The target is a DUF4440 domain-containing protein from Erythrobacteraceae.

Target sequence: MQSYNAGDAEAAARHYAPDAFVFIPGQELRTGRDEIRANISRFMADPNFALAYENERLDVAASNDLAYSRGLLTVSYTDPATDAVRTIQSHYLLVMRRDPNDGWQVVQDISF

Starting nanobody, numbered sequentially along the chain: QVQLVESGGGLVQAGGSLRLSCAASGRTRSLDAVGWFRQAQGKEREFVATISWNGGSTYYTNSVKGRFTISRDDATNTVYLQMNSLKPEDTAIYYCAAILSFFSIPPSIPDFYDYWGQGTQVTVSS

Every structure and every shift in binding described here is a computed prediction, with no measurement to confirm it.

## Histidine at 101

Where does the S101H variant land relative to the parent sequence, meaning the best design so far? About level in predicted binding, so the starting design stays. In CDR3, the binder's S101 hydrogen-bonds to target Q2 and Y4, whereas histidine only grazes target Y4 and Y53. A new hydrogen bond from binder D32 to target Y53 may offset the loss.

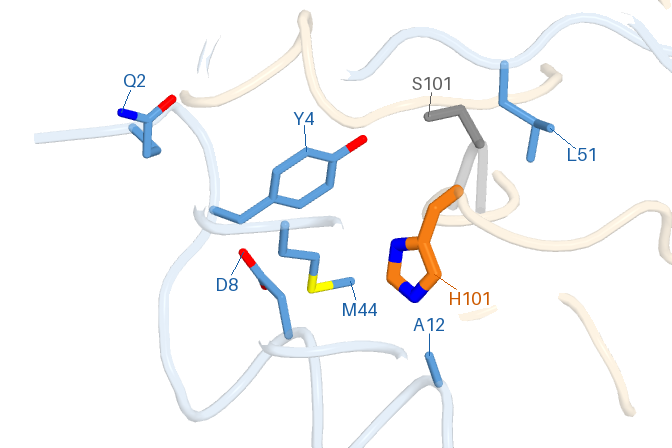
S101H near target Q2, Y4 and D8, with the old side chain gray, the new one orange and target residues blue. Only one of the repeated predictions is pictured each time, with dashes for its possible hydrogen bonds; the discussion ignores those that don't recur across predictions.

## Threonine at 104

Is S104T a neutral swap? Yes, it is predicted to be, and the parent sequence stands. The CDR3 serine rests against target Y53 and Y92 and hydrogen-bonds to Y92. Threonine holds no lasting contact, and binder R27 loses its bond to the backbone of target S3. The contacts do not explain why these losses cost so little.

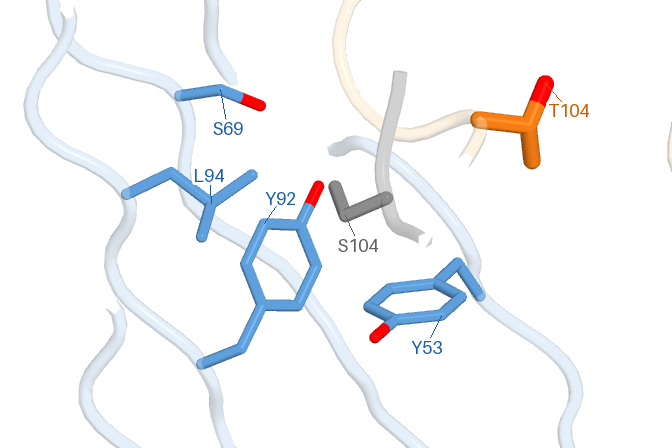
S104T with target Y53, Y92 and L94.

## Histidine at 30

Does S30H count as a gain, a loss or neither? Neither, by prediction, and it is not kept. The CDR1 serine lies against target Y4. The variant cannot be placed reliably on the target, so this is weak evidence that a larger ring fits here.

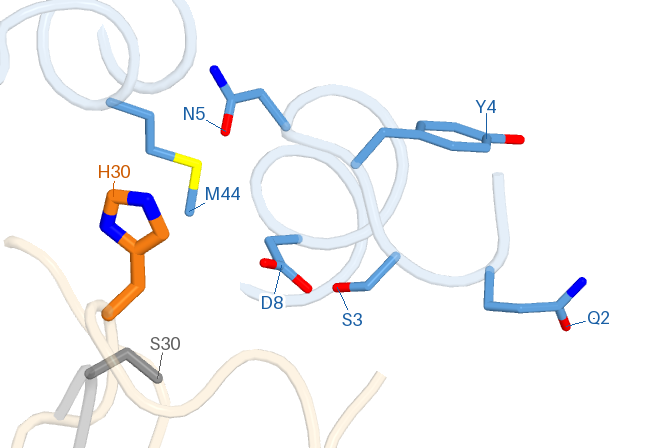
S30H beside target Y4, N5 and D8.

## Glutamate at 109

After I109E, does binding go down? Yes, predicted binding falls, and the swap is dropped. The CDR3 isoleucine leans on target W104, while the variant's binding geometry is uncertain. A charged carboxylate is probably a poor substitute for hydrocarbon against that aromatic ring.

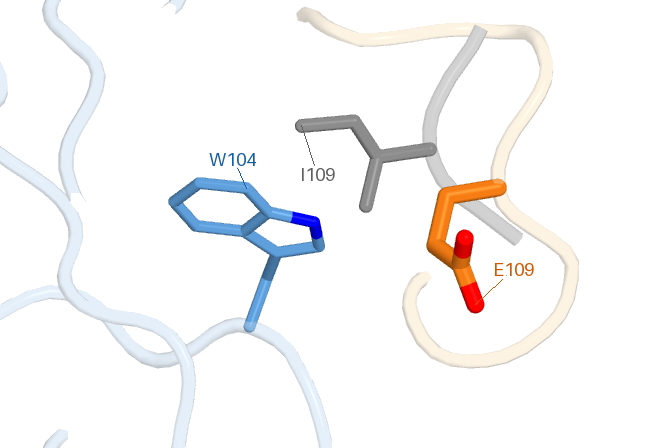
I109E next to target W104.

## Tryptophan at 112

Does F112W make the binder stickier? No, it is predicted to be less sticky, so F112 stays. This CDR3 phenylalanine nestles among target H15, M96, W104, Q105 and V106. No dependable arrangement emerges with tryptophan, whose double ring may be too large for the site.

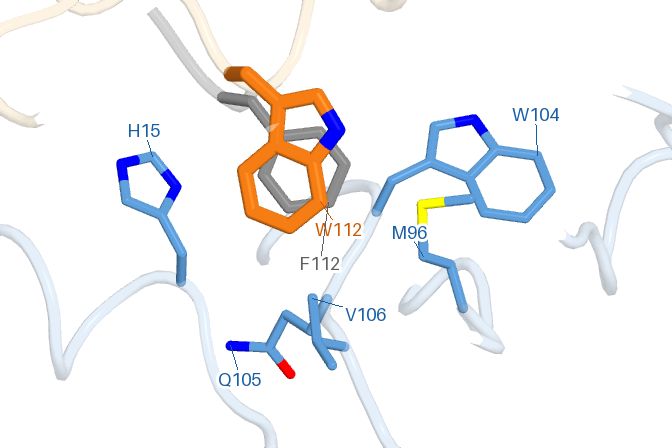
F112W among target H15, M96, W104, Q105 and V106.

## Two CDR3 aspartates

Is the binder improved by D111L+D114T? It appears not: predicted binding worsens, and both aspartates stay. Binder D111 touches target G103 and W104 and hydrogen-bonds to the W104 backbone, while binder D114 touches and hydrogen-bonds to target H15. The variant's placement is unresolved. Losing these polar anchors is a plausible cause, but the cost cannot be assigned to either swap.

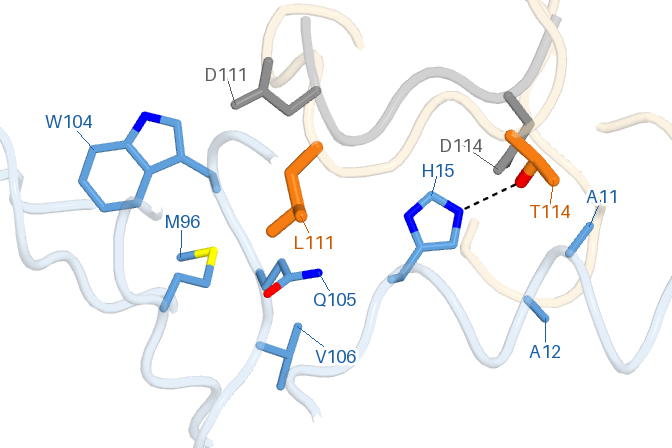
D111L+D114T near target H15, W104 and Q105.

## Positions 104 and 105

Where does S104P+I105V land against the parent sequence? Above it in predicted binding, so this variant becomes the parent sequence. In CDR3, proline gives up serine's hydrogen bond to target Y92 but lies against target Y53, L73 and Y92. Binder I105 has no persistent contact, whereas the V105 backbone hydrogen-bonds to target Y53.

Binder D32 also bonds to target Y53 and binder R29 meets target M1, though binder F102 leaves target L51. Proline's nonpolar ring may suit this patch and stiffen the loop, but neither swap is tested alone.

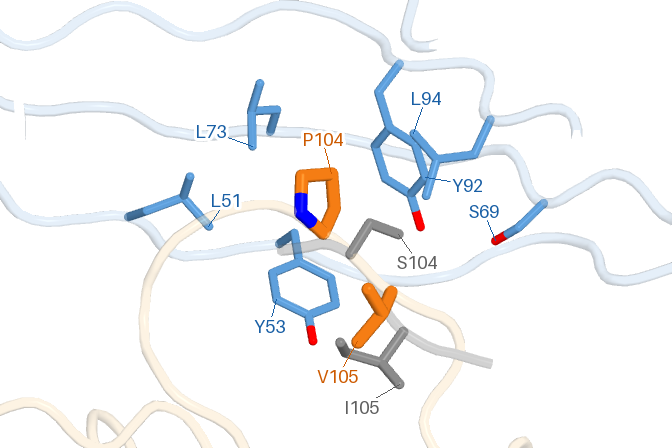
S104P+I105V with target Y53, L73 and Y92.

## Positions 27 and 113

Is R27W+Y113L neutral for binding? No, it is predicted to be detrimental and is set aside. In CDR1, R27 forms a salt bridge with target D8, hydrogen-bonds to the backbone of target S3 and touches target Y4 and N5. In CDR3, Y113 just brushes target H15. Neither replacement holds a contact, although binder V105 reaches target L94. Losing arginine's polar network seems the likelier cause, but the swaps are not separated.

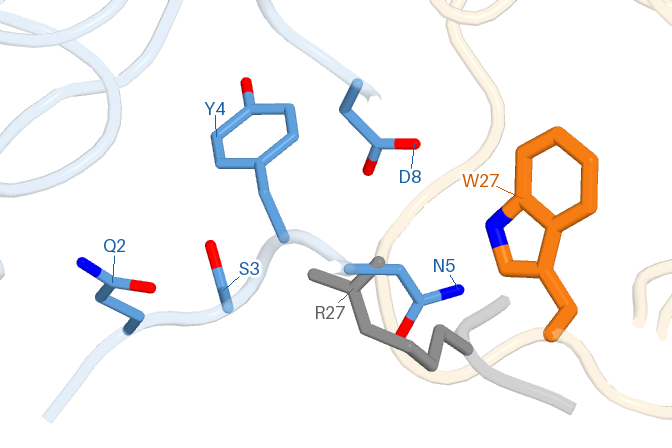
R27W beside target S3, Y4, N5 and D8.

## Asparagine at 103

Is F103N a gain, a loss or neutral? It is a large predicted gain and joins the parent sequence. The CDR3 phenylalanine sits against target H15 and Y16. Asparagine keeps the Y16 contact and hydrogen-bonds to H15, suggesting that a small polar group suits this spot better than a bulky ring.

The change also spreads. Binder N54 now bonds to the backbone of target L51 and touches target A52, and binder V105 meets target H15, while binder P104 loses target L73. Some of the benefit may come from the loops settling differently.

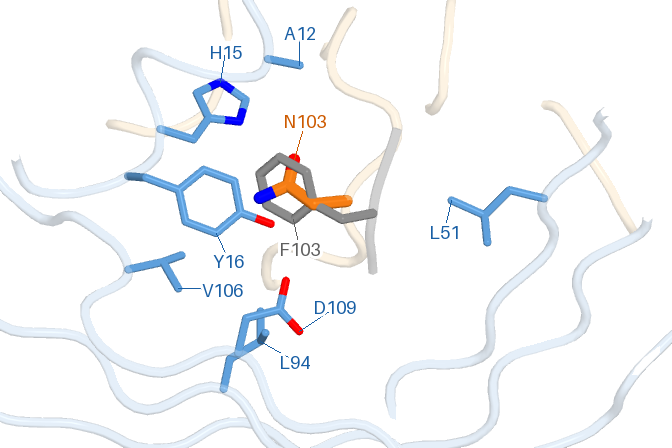
F103N near target A12, H15 and Y16.

## Valine at 106

Does binding drop after P106V? Yes, it is predicted to drop, and proline stays. This CDR3 proline fits against target L58, S69 and M96, and valine keeps L58 and M96 but not S69. Despite new contacts elsewhere, binder N54 loses target L51 and A52, and binder R27 loses target N5. Proline may be holding the loop in a shape that supports those distant contacts.

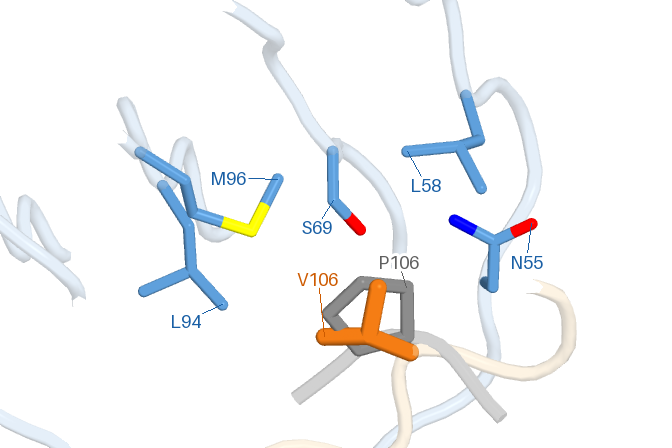
P106V with target L58, S69 and M96.

## Positions 59 and 106

Does Y59N+P106M give a stickier binder? No, the prediction is far less sticky, and neither swap is kept. In CDR2, Y59 lies against target N55 and hydrogen-bonds to its backbone, while asparagine hardly reaches it. Methionine at 106 keeps target S69 and M96 but loses L58. Binder N54 again loses its bond to target L51. This fits a structural role for proline, though the missing tyrosine could contribute too.

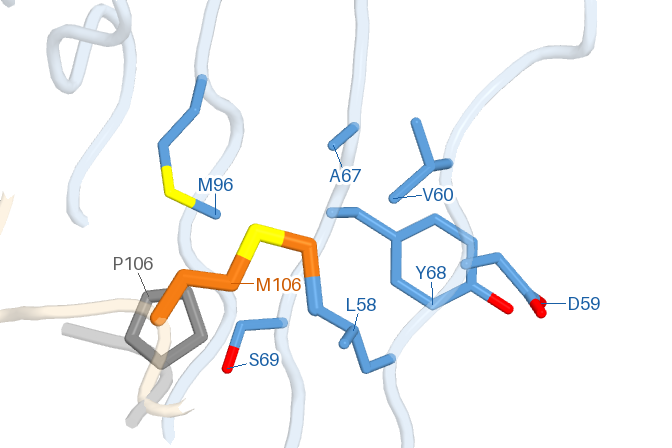
P106M near target L58, S69 and M96.

## Threonine at 30

Does S30T improve the binder? It appears not: predicted binding is about unchanged, and serine stays. Both residues rest against target Y4 from CDR1, so the extra methyl group seems to be tolerated without adding anything.

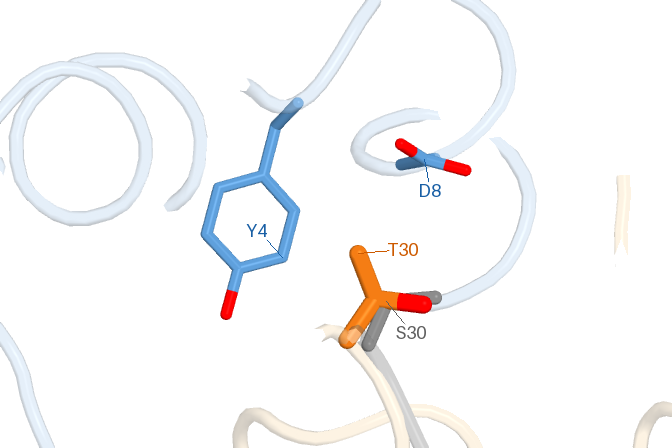
S30T beside target Y4 and D8.

## Two CDR1 arginines

Where does R27N+R29T stand beside the parent sequence? On par in predicted binding, so it is not adopted. Binder N27 loses the salt bridge to target D8, but keeps the bond to the target S3 backbone and adds one to target N5. Binder T29 trades arginine's contact with target Q2 for a hydrogen bond to the S3 backbone. The salt bridge therefore looks dispensable when other polar contacts stand in.

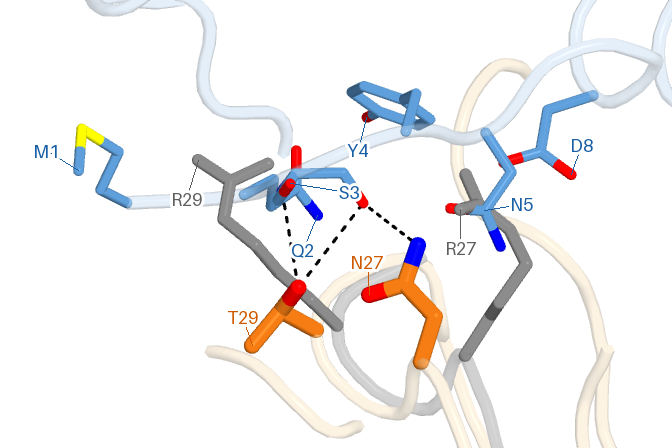
R27N+R29T along target Q2, S3, N5 and D8.

## Arginine at 101

Is S101R a neutral change? No, it is predicted to harm binding and is discarded. In this parent sequence, binder S101 hydrogen-bonds to target H15. Arginine lies against target A50 instead, and binder S30, N54 and Y59 lose contacts with target Y4, A52 and N55, respectively. Histidine is tolerated here in the starting design, so the trouble may be arginine's length or charge, or the loss of serine's newer bond.

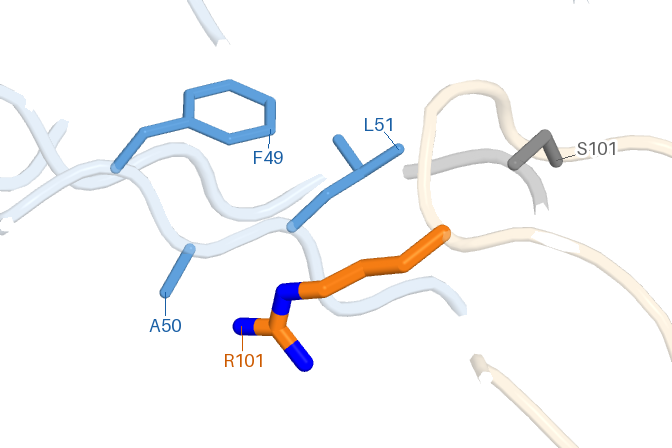
S101R near target F49, A50 and L51, with the old binder laid onto the new pose.

## Positions 109 and 112

Is I109V+F112M a gain, a loss or neither? It is a large predicted loss, and the parent sequence stands. Binder I109 touches target L58 and W104, while binder F112 fills its site between target H15, M96 and W104 and bonds to H15 through its backbone. The variant has no trustworthy placement. Both swaps remain hydrophobic, so shape probably matters as well, though their separate effects are unknown.

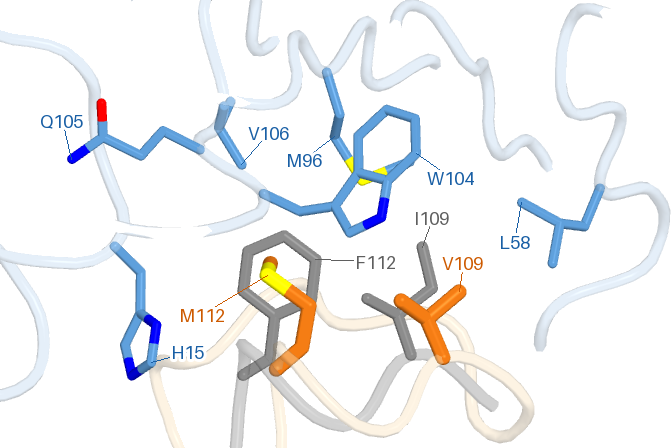
I109V+F112M with target H15, L58, M96 and W104.

## Tyrosine at 112

Does binding go down with F112Y? Yes, predicted binding falls sharply, and phenylalanine stays. Tyrosine adds only a hydroxyl to the ring enclosed by target H15, M96, W104, Q105 and V106, yet the modelled complex becomes uncertain. Together with the tryptophan result, this suggests a snug site with little room for extra atoms or a buried polar group.

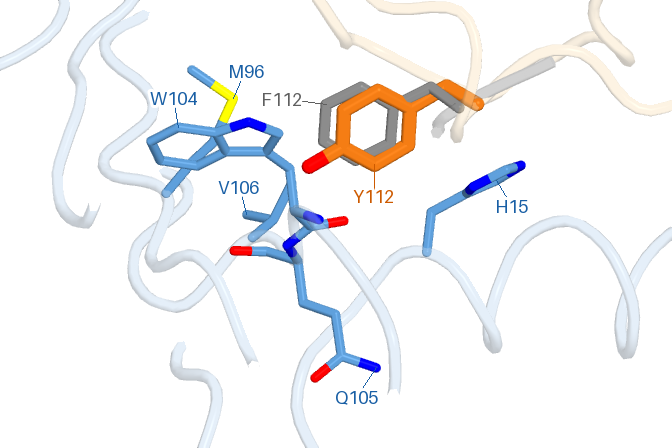
F112Y among target H15, M96, W104 and V106.

## Tryptophan at 102

Is the binder stickier with F102W? No, it is expected to be less sticky, so the swap is dropped. The CDR3 phenylalanine touches target I40 and F49. Tryptophan keeps these, reaches target A12, Y16, F43 and M44, and hydrogen-bonds to Y16. However, binder N54 loses target A52, and binder Y59 and P107 lose interactions with target N55. The larger ring may win local contacts by nudging the binder away from that strand.

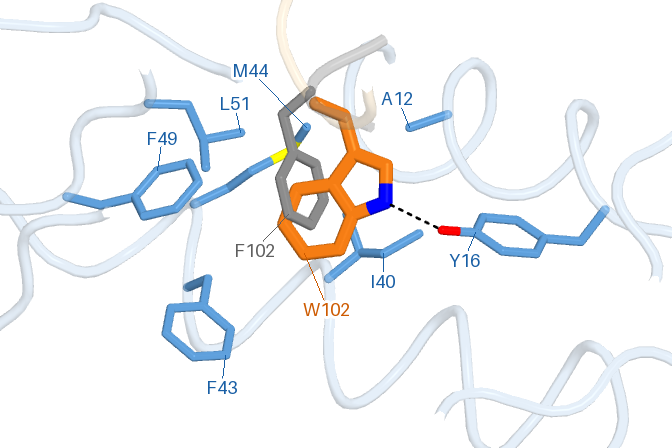
F102W with target Y16, I40, F43, M44 and F49.

## Arginine at 57

Is the binder improved by S57R? Apparently not: predicted binding holds level, and the swap is not kept. The CDR2 serine only skims target Y53 and E54, while arginine lies against E54 and forms a salt bridge with it. The cost of shedding water and fixing a flexible side chain may cancel that attraction.

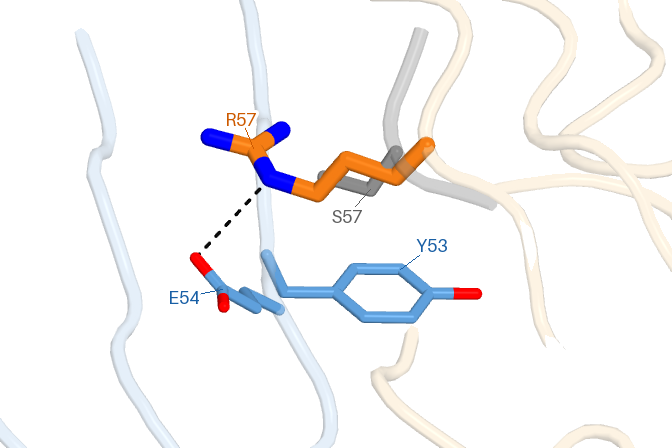
S57R beside target Y53 and E54.

## Asparagine at 52

Where does S52N land relative to the parent sequence? Above it in predicted binding, and the swap is carried forward. The CDR2 serine has no stable target contact, whereas asparagine touches target Y53 and hydrogen-bonds to its backbone. The longer amide seems to span a gap that serine cannot. Binder S30 also touches and bonds to target D8, and binder P104 regains target L73.

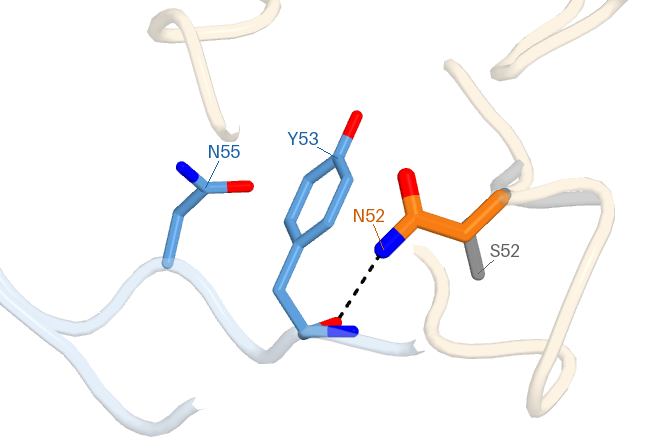
S52N next to target Y53 and N55.

## What this target wants

The best design overall carries S52N+F103N+S104P+I105V. It is predicted to bind far better than the start, with a confidently modelled interface.

Final sequence: QVQLVESGGGLVQAGGSLRLSCAASGRTRSLDAVGWFRQAQGKEREFVATINWNGGSTYYTNSVKGRFTISRDDATNTVYLQMNSLKPEDTAIYYCAAILSFNPVPPSIPDFYDYWGQGTQVTVSS

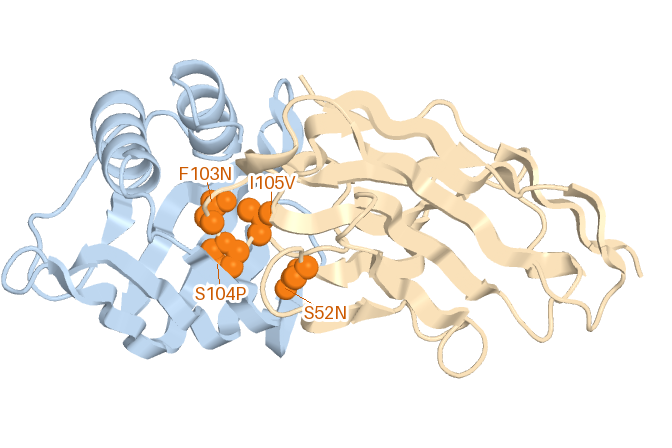
The final complex, with the target pale blue, the binder pale orange and side chains that differ from the start as orange spheres.

The predictions favor closely fitted nonpolar side chains in CDR3. Binder F112 belongs against target H15, M96 and W104, with I109 beside target L58 and W104, and F102 against target I40, F43 and F49. Proline is preferred at binder 106, facing target L58, S69 and M96. Binder P104, introduced together with V105, covers target Y53, L73, Y92 and L94.

Around that core, they favor compact polar groups. Asparagine suits binder 103 beside target Y16, although its bond to target H15 is absent from the final model. Binder S101 and D114 bond to target H15, and binder D111 to the target W104 backbone. In CDR2, N52, N54 and Y59 bond to the backbone of the target strand from L51 to N55. CDR1 is more forgiving, provided it keeps polar contacts near the target's N-terminus.

The predictions argue against larger rings at binder 102 or 112, tyrosine at 112, glutamate at 109, arginine at 101, and replacing P106 or both CDR3 aspartates. Extra contacts or a new salt bridge do not by themselves raise predicted binding, so each swap should be judged by what happens across the whole interface.